# Fitting an antibody to an S4 domain protein

The starting design is an antibody Fv that sits against an RNA-binding S4 domain-containing protein from an Acidobacteriota bacterium. Every structure and binding effect here is computed, and nothing has been measured.

Target: MRLDLYLKNTRLVKRRSSAKAAVLDGAVLVNGHPGKPGKEVRAGDLLLILEEDGAPVLIRVLREALRPVPKGKEGEFFAVEGGEK

Starting design: VH: EVQLQQFGAELVKPGASVKISCKASGYTYTAYIIDWVKQSHGKSLEWIGDIINDGSSIVYNQKFKGKATLTVDKSSSTAYMELRSLTSEDTAIYYCARQGLVTMDHWGQGTSVTVSS VL: DIVMTQSPSSLSVSAGEKVTMSCKSSQSLDLSRFRRRFLAWYQQKPGQPPKLLISGGSYRHSGVPDRFTGSGSGTDFTLTISSVQAEDLAVYYCQNSAGDPFTFGAGTKLELK

Backbone model:
């Protein structure tokens, strides 16, 4: 699925910018390389999310998020691998 | 502590192939990226490509497509690079390195490949 | 490919002196609104693998002494060693970490008199 839609539906990007804008700014790396909004995201991918006002967050994609993820169900869609939580 | 274990030296003939390994240990993450870097004559560093530790994503420097093949054995935490159709231009030290929250922040000791006449 | 150009190719200095070396990229390595840049610096001592010194243009890697400072933006980057020590004998490489592909400079060799 699209990277920008995945980030939107999982709410991994903070509310100050859209998921698409964050990706275009180079703030999201897919498997170590800067992503594009239409980049294909699959289970097993590593996403590194850079924050202006916080530590970077490394997540592993577990499954597609074709619709907004219900609050409390995020652990079915991604796992936090590193970062400050 | 994170360690990337590489072994030895390889002496090979022109036209042959060689497969070199990089064993990862000490990781707390369940997923990580291994980069491969060529260093010719101790001066030049060239990125060859990278692979996620379950093999689900591989990215090659276009210059090395057809020369290098990256694979992993997840059960042994070992990444492999095979170099084919070896020539004297392939004589170099080959490093593996981890990519994660920062760029290549842990490096193996390197494997010296010598393609002899 | 993003071409990384380092200068000078070598430096010879006395211990305690300040050293500055340059890395220029053929394209901007800036992140829009962030201080972080797609640039890293590595130190390679004789007979050893490279070690990460600086990531993101200016962020010292864990265990790297304060005398190492990364600075710059856009296409122009600098590594400074404020007071060179004997153990700093090495080649220093800059690297574009933007990918496509990742590329390295040719290095600056630091020698001590």
């Amino acid at each position: 699925m699209r990277l920008d839609l995945y980030l939107k539906n999982t709410r991994l990007v903070k509310r100050r910018s859209s998921a698409k804008a964050a990706v275009l700014d180079g703030a999201v790396l897919v498997n170590g390389h800067p992503g594009k909004p239409g980049k294909e995201v699959r289970a097993g991918d590593l996403l590194l999310i850079l924050e202006e006002d916080g530590a970077p967050v490394l997540i592993r994609v577990l499954r597609e998020a074709l619709r907004p993820v219900p609050k409390g169900k995020e652990g079915e869609f991604f796992a936090v691998e590193g970062g400050e939580k | 502590e994170v360690q990337l274990q590489q072994f030895g030296a390889e002496l090979v003939k022109p036209g042959a192939s060689v497969k070199i390994s990089c064993k990862a240990s000490g990781y707390t993450y369940t997923a990580y990226i291994i980069d491969w870097v060529k260093q010719s004559h101790g001066k030049s560093l060239e990125w060859i490509g990278d692979i996620i530790n379950d093999g689900s994503s591989i990215v090659y420097n276009q210059k090395f497509k057809g020369k290098a093949t990256l694979t992993v054995d997840k059960s042994s935490s070992t990444a492999y690079m095979e170099l084919r159709s070896l020539t004297s231009e392939d004589t170099a030290i080959y490093y593996c390195a981890r990519q994660g929250l920062v760029t290549m922040d842990h490096w193996g000791q390197g494997t010296s490949v010598t393609v002899s006449s | 490919d993003i071409v990384m150009t380092q200068s000078p190719s070598s430096l010879s200095v006395s211990a305690g002196e300040k050293v500055t070396m340059s890395c220029k990229s053929s394209q901007s390595l800036d992140l829009s609104r962030f201080r972080r840049r797609f640039l890293a610096w590595y130190q390679q001592k004789p007979g050893q693998p490279p070690k990460l010194l600086i990531s993101g243009g200016s962020y010292r890697h864990s265990g790297v002494p304060d005398r190492f400072t990364g600075s710059g933006s856009g296409t122009d980057f600098t590594l400074t060693i404020s007071s060179v020590q004997a153990e700093d004998l090495a080649v220093y490489y800059c690297q574009n970490s933007a990918g496509d592909p990742f590329t390295f400079g040719a290095g600056t060799k630091l020698e001590l008199k």

Numbering runs sequentially along each chain. The heavy chain's first loop lies over the target's Leu46, Arg60 and Glu81, while its second reaches Asn31 and His33. The light chain's first loop covers target Asp25 through Ala27 and Leu50 through Glu52, and light-chain Phe102 meets His33 too.

Each candidate is built from, and compared with, the best so far, called the working design.

## Heavy-chain Ile52Thr and light-chain Leu31Ile

What happens when two greasy contacts change shape? Heavy-chain Ile52 rests on target Leu46, and light-chain Leu31 on target Gly26 and Leu50.

The pair is predicted to strengthen binding and becomes the working design. Thr52 shifts to target Asn31 and Ile31 keeps the leucine's partners, though light-chain Arg33 loses its salt bridge to target Glu52. A small polar threonine may suit the asparagine, but either substitution could be responsible.

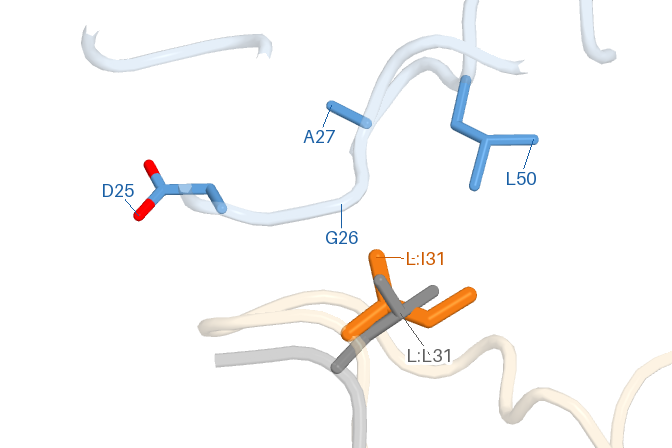
Light-chain Leu31Ile beside target Asp25, Gly26, Ala27 and Leu50, with the old side chain gray, the new one orange and the target blue. Dashes in these pictures mark polar contacts in a single prediction; the discussion ignores those that don't recur across predictions.

## Heavy-chain Gln99Arg and light-chain Ser32Thr/Phe102Trp

How do larger side chains fare? Heavy-chain Gln99 grazes target Gly32, while light-chain Ser32 touches target Asp25 and Phe102 lies against target His33.

Predicted binding is about the same, so the working design stays. Arg99 hydrogen-bonds to the target's Asn31 backbone and Trp102 covers its Gly32 and His33, but Thr32 leaves Asp25. Gains and losses may cancel.

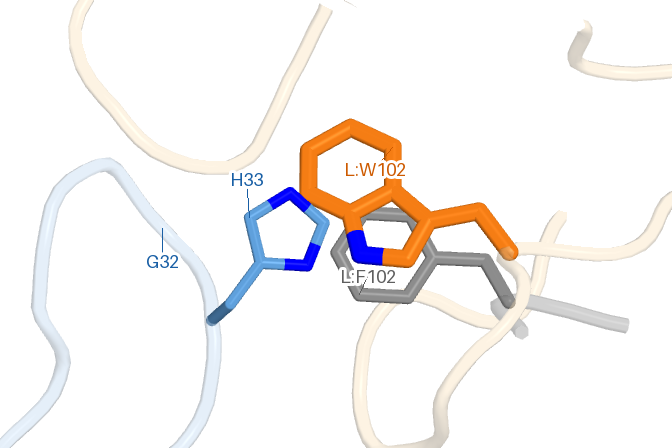
Light-chain Phe102Trp with target Gly32 and His33.

## Heavy-chain Tyr29Phe/Ser56Phe and light-chain Phe102Thr

What comes of changing the aromatic residues? Heavy-chain Tyr29 contacts target Glu81 and Gly82, Ser56 skims target Arg42, and light-chain Phe102 meets target His33.

This candidate is expected to be a weaker binder and is dropped. Phe29 and Thr102 make no lasting contact, and Phe56 still only skims Arg42. Losing the tyrosine hydroxyl or the ring against His33 could explain it.

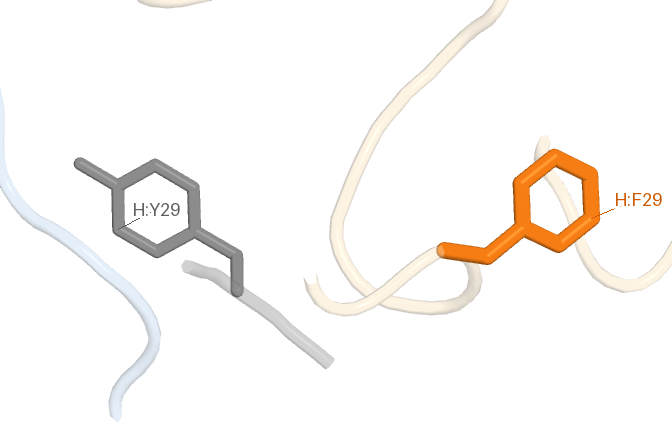
Heavy-chain Tyr29Phe, with the old binder laid onto the new pose and no target residue close enough to draw.

## Heavy-chain Thr30Leu/Ile33Tyr

How does the first heavy-chain loop respond to more bulk? Thr30 hydrogen-bonds to target Arg60 and Glu81, and Ile33 nestles against target Asn31 and Leu46.

The substitutions are predicted to weaken binding greatly and are discarded. No reliable pose emerges, so reasons are tentative: leucine cannot make threonine's side-chain hydrogen bonds, and tyrosine may be too large.

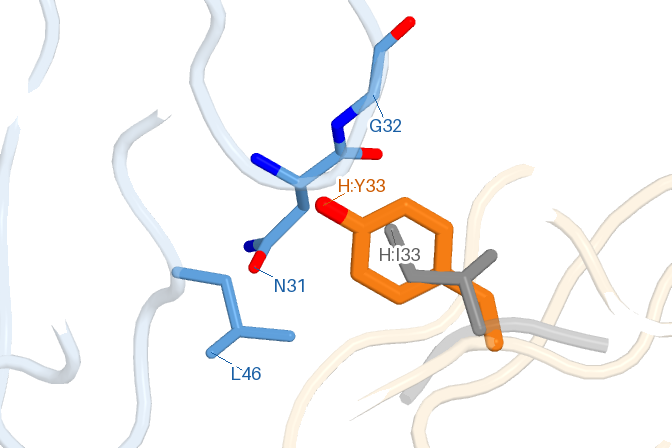
Heavy-chain Ile33Tyr with target Asn31, Gly32 and Leu46.

## Heavy-chain Ser57Asp and light-chain Phe38His

What does added polarity do? Heavy-chain Ser57 hydrogen-bonds to target Asn31, and light-chain Phe38 sits on target Gly26, Leu29 and Pro34.

A weaker binder is expected, and neither substitution is kept. Asp57 preserves the hydrogen bond, but His38 only brushes the phenylalanine's partners. That nonpolar patch probably prefers the larger, greasier ring, though the new charge may also matter.

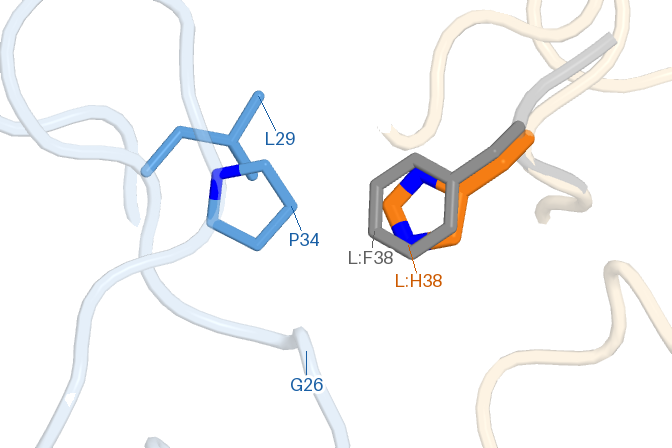
Light-chain Phe38His with target Gly26, Leu29 and Pro34.

## Light-chain Asp30Thr/Phe34Arg/Phe102Trp

How does an arginine fare beside the target's glutamates? Light-chain Phe34 touches target Ala27, Leu50, Glu51 and Glu52, Phe102 touches target His33, and Asp30 has no regular partner.

Binding is predicted to weaken sharply, and the candidate is set aside. Its placement is too uncertain to read contacts from. Trp102 appeared earlier in a neutral candidate, which hints at the other substitutions or the combination.

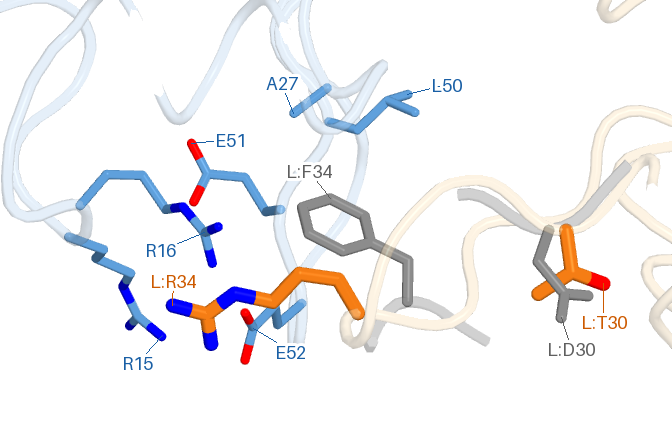
Light-chain Phe34Arg and Asp30Thr, laid onto the earlier design's pose, near target Ala27, Leu50, Glu51 and Glu52.

## Light-chain Ser32Asp/Arg36Tyr

What if the first light-chain loop becomes more negative? Its Ser32 lies against target Asp25, and Arg36 against target Pro56.

The pair is predicted to weaken binding and is not retained. Tyr36 finds target Leu50, but Asp32 puts a negative charge close to Asp25. Repulsion is a likely cost, perhaps compounded by removing an arginine near an acidic surface.

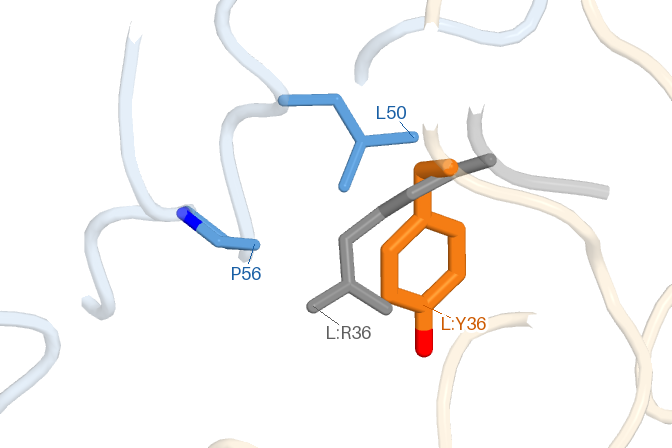
Light-chain Arg36Tyr with target Leu50 and Pro56.

## Heavy-chain Ala31Ser/Thr52Leu and light-chain Ser32Gly

What follows from adding a hydroxyl, enlarging one side chain and removing another? Heavy-chain Ala31 touches target Leu46, Thr52 touches target Asn31, and light-chain Ser32 touches target Asp25.

This candidate is expected to be a stronger binder and takes over as the working design. Ser31 keeps Leu46 while hydrogen-bonding to target Arg60 and, through backbone, Glu81. Leu52 settles on Leu46, a natural hydrophobic match. Gly32 hardly touches the target, but neighboring light-chain Arg33 gains a backbone hydrogen bond with Asp25, perhaps because glycine lets the loop adjust. Any of these could contribute.

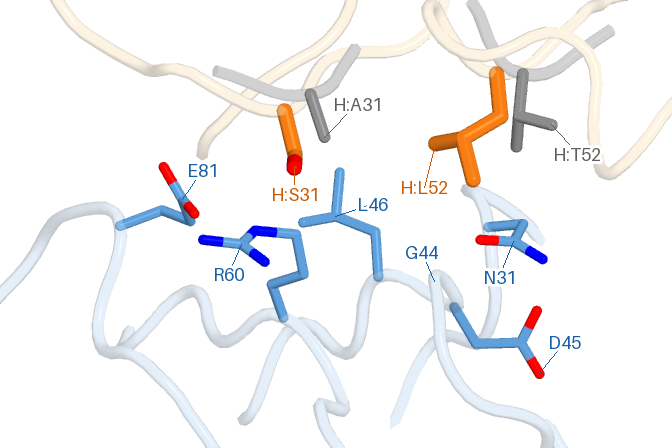
Heavy-chain Ala31Ser/Thr52Leu with target Asn31, Leu46, Arg60 and Glu81.

## Heavy-chain Ser31Gly/Leu52Tyr and light-chain Phe34Leu

What happens when those heavy-chain positions change again? Ser31 engages target Leu46, Arg60 and Glu81, and Leu52 shares Leu46. Light-chain Phe34 now rests on target Asp25.

A much weaker binder is expected, so the working design stands. There is no dependable pose to inspect. Glycine gives up the serine hydroxyl, tyrosine may crowd Leu46, and leucine removes a ring, but their effects cannot be separated.

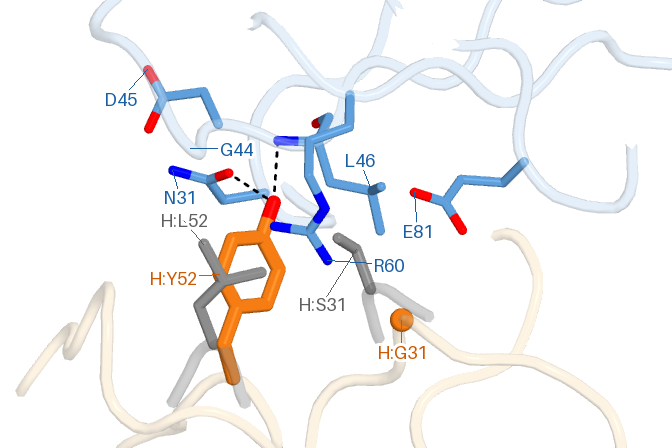
Heavy-chain Ser31Gly/Leu52Tyr with target Asn31, Leu46, Arg60 and Glu81.

## Heavy-chain Asp50Glu/Leu52Gly

How does the second heavy-chain loop take a longer acid and a glycine? Asp50 hydrogen-bonds to target His33, and Leu52 covers target Leu46.

These changes are predicted to weaken binding substantially and are left behind. Glu50 still bonds to His33, but Gly52 loses touch with the target, and heavy-chain Ser57 trades target Asn31 for Gly44 and Asp45. Uncovering Leu46 and shifting the loop plausibly account for the loss.

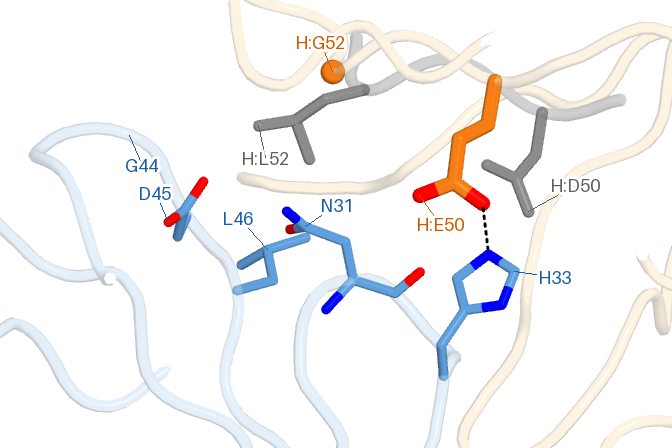
Heavy-chain Asp50Glu/Leu52Gly with target Asn31, His33, Gly44, Asp45 and Leu46.

## Heavy-chain Asp54Asn/Ser56Val

What about the tip of that loop? Heavy-chain Asp54 just reaches target Gly44, and Ser56 has no consistent contact.

The substitutions are predicted to strengthen binding, giving a new working design. Asn54 hydrogen-bonds to the Gly44 backbone and Val56 leans on the same glycine, although heavy-chain Ser31's bond to target Arg60 drops out of this model. Asparagine can donate a hydrogen bond where charged aspartate cannot, and it may also sit more comfortably near target Asp45.

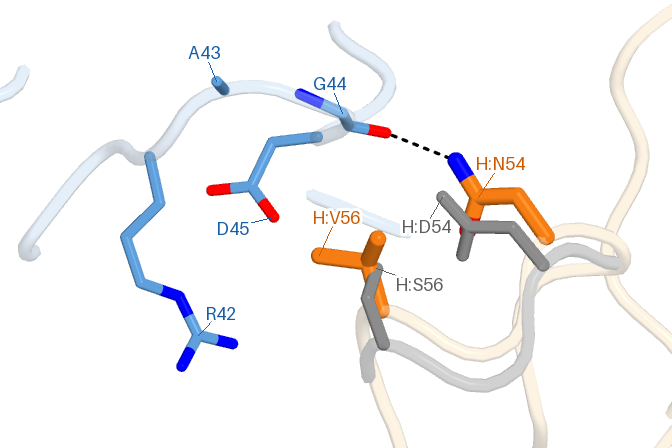
Heavy-chain Ser56Val and Asp54Asn with target Arg42, Ala43, Gly44 and Asp45.

## Light-chain Leu29Val/Gly99Thr

What do changes outside the contact surface do? Neither light-chain Leu29 nor Gly99 regularly touches the target.

The result is expected to be a stronger binder, and both substitutions carry forward. The new residues make no steady contact either, but light-chain Asp100 gains a hydrogen bond to target His33. The effect is presumably indirect, perhaps through Thr99 positioning its neighbor.

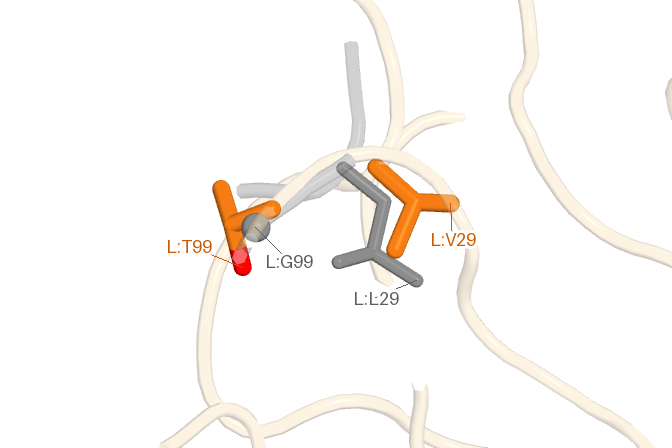
Light-chain Leu29Val/Gly99Thr, with no target residue near enough to draw.

## Heavy-chain Ile33Val/Val102Ile/Thr103Asp

What happens when one branched side chain shrinks and another grows? Heavy-chain Ile33 spans target Asn31 and Leu46, while Val102 and Thr103 have no stable partners.

Binding is predicted to weaken, and the candidate goes no further. Ile102 reaches target Leu29 and Asp103 stays unengaged. Val33 loses Leu46, and heavy-chain Thr30 loses its bond to target Glu81. Valine may be too short to span the site.

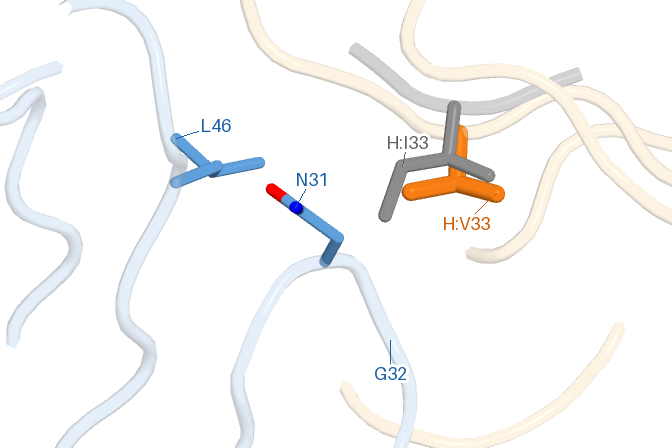
Heavy-chain Ile33Val with target Asn31, Gly32 and Leu46.

## Heavy-chain Ser31Lys/Leu52Ile/Val56Thr

What does a lysine do alongside two subtler swaps? Heavy-chain Ser31 touches target Leu46 and here bonds to Arg60. Leu52 contacts target Asp45 and Leu46, and Val56 contacts target Gly44.

This combination is expected to be a weaker binder and is passed over. Lys31 reaches target Leu58, Glu81 and the Gly82 backbone, Ile52 moves to target Asn31, and Thr56 scarcely meets Gly44. Heavy-chain positions 31, 33 and 52 all leave Leu46, which probably outweighs the new contacts.

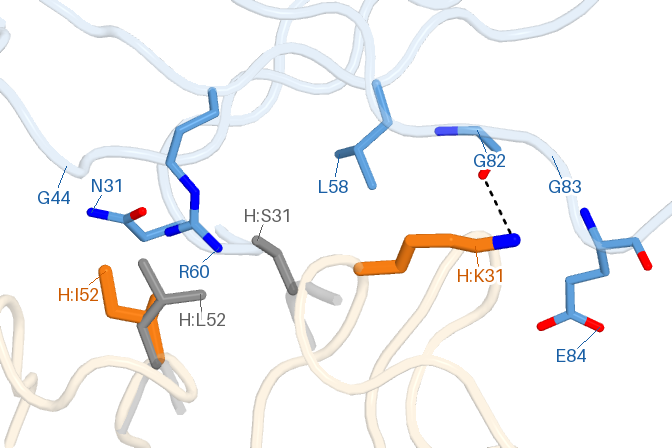
Heavy-chain Ser31Lys/Leu52Ile, with the old binder laid onto the new pose, near target Asn31, Gly44, Leu58, Arg60 and Gly82.

## Light-chain Asp30Thr/Phe34Lys

How does lysine compare with a ring beside acidic residues? Light-chain Phe34 lies against target Asp25 and Glu52, while Asp30 remains unpartnered.

Little change in binding is predicted, and the working design holds. Thr30 stays clear of the target, and Lys34 forms a salt bridge with Glu52 but leaves Asp25. The charge pair may only repay the lost packing.

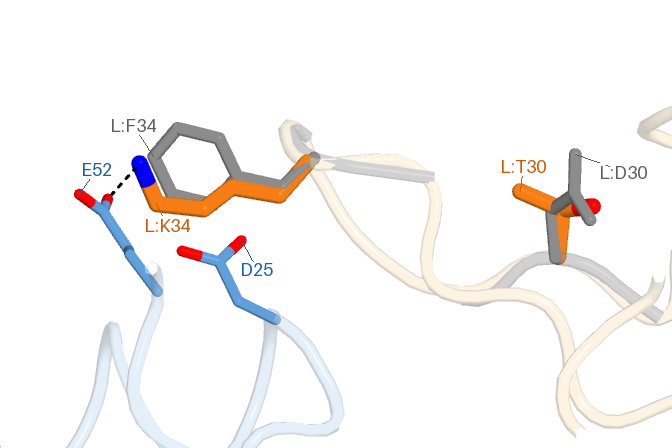
Light-chain Phe34Lys and Asp30Thr with target Asp25 and Glu52.

## Heavy-chain Tyr29Phe/Ile58Thr

What if one position loses a hydroxyl and another gains one? Heavy-chain Tyr29 contacts target Leu58, Glu81, Gly82 and Gly83. Ile58 has no steady partner.

The pair is predicted to weaken binding and is not adopted. Thr58 stays out of contact and Phe29 again disengages. Heavy-chain Thr30 loses its bond to Glu81, while Ser31 and Ile33 leave target Leu46. The tyrosine hydroxyl may help seat the whole loop.

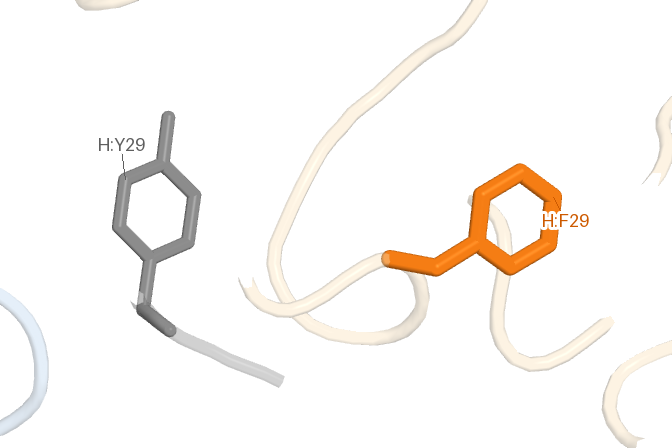
Heavy-chain Tyr29Phe, with the old binder laid onto the new pose and no target residue within drawing range.

## Heavy-chain Ile58Thr/Val102Ile and light-chain Phe34Lys

How do these familiar substitutions behave together? Heavy-chain Ile58 and Val102 lack regular contacts, and light-chain Phe34 touches target Asp25 and Glu52.

Binding is expected to stay about level, leaving the working design in place. Thr58 remains unengaged, Ile102 grazes target Leu48, and Lys34 again pairs with Glu52. Their apparent tolerance points toward Tyr29Phe, and toward Ile33Val or Thr103Asp, as causes of the earlier losses.

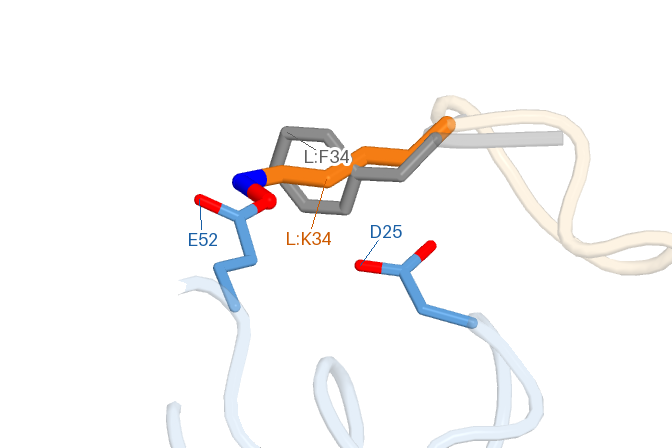
Light-chain Phe34Lys with target Asp25 and Glu52.

## Heavy-chain Ile33His and light-chain Phe102Asn

What if two hydrophobic contacts turn polar? Heavy-chain Ile33 meets target Asn31 and Leu46, and light-chain Phe102 meets target His33.

A far weaker binder is expected, and the candidate is dropped. Without a trustworthy pose, the cause is uncertain. Histidine may fit poorly against Leu46, and asparagine offers His33 no ring to rest on.

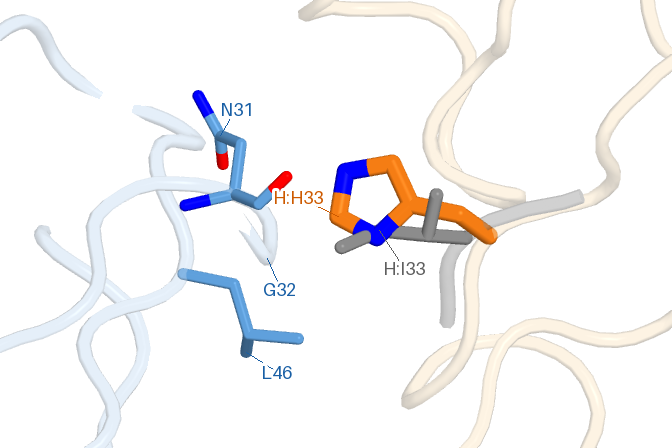
Heavy-chain Ile33His with target Asn31, Gly32 and Leu46.

## The best design

The best design overall carries heavy-chain Ala31Ser/Ile52Leu/Asp54Asn/Ser56Val and light-chain Leu29Val/Leu31Ile/Ser32Gly/Gly99Thr. It is expected to be a much stronger binder than the start, and its interface is modelled with confidence.

Final design: VH: EVQLQQFGAELVKPGASVKISCKASGYTYTSYIIDWVKQSHGKSLEWIGDILNNGVSIVYNQKFKGKATLTVDKSSSTAYMELRSLTSEDTAIYYCARQGLVTMDHWGQGTSVTVSS VL: DIVMTQSPSSLSVSAGEKVTMSCKSSQSVDIGRFRRRFLAWYQQKPGQPPKLLISGGSYRHSGVPDRFTGSGSGTDFTLTISSVQAEDLAVYYCQNSATDPFTFGAGTKLELK

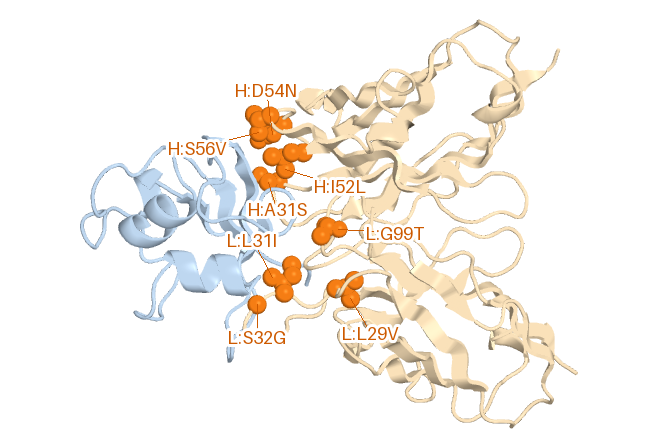
The final complex, with the target pale blue, the binder pale orange and side chains that differ from the start as orange spheres.

## What this target wants

The predictions favor covering target Leu46 with medium-sized hydrophobic side chains, here heavy-chain Ile33 and Leu52. Nearby, they favor heavy-chain Tyr29 against the target's Glu81 to Gly83 stretch, and the small hydroxyl-bearing Thr30 and Ser31 facing Arg60 and Glu81. At target Gly44, a neutral hydrogen-bond donor and a small greasy neighbor, heavy-chain Asn54 and Val56, do well together.

Target His33 appears to want acidic partners and an aromatic ring, supplied by heavy-chain Asp50 and light-chain Asp100 and Phe102. Light-chain Phe38 suits the nonpolar patch at target Leu29 and Pro34. Light-chain Arg33 pairs with target Asp25 and Arg36 bonds to backbone at Gly26 and Leu50, while light-chain position 34 accepts phenylalanine or lysine.

Since substitutions came in groups, individual credit is inferred. Still, the predictions argue against an acid beside target Asp25, rings at heavy-chain 33, tyrosine or glycine at heavy-chain 52, small polar residues at light-chain 102, and removing the hydroxyl of heavy-chain Tyr29.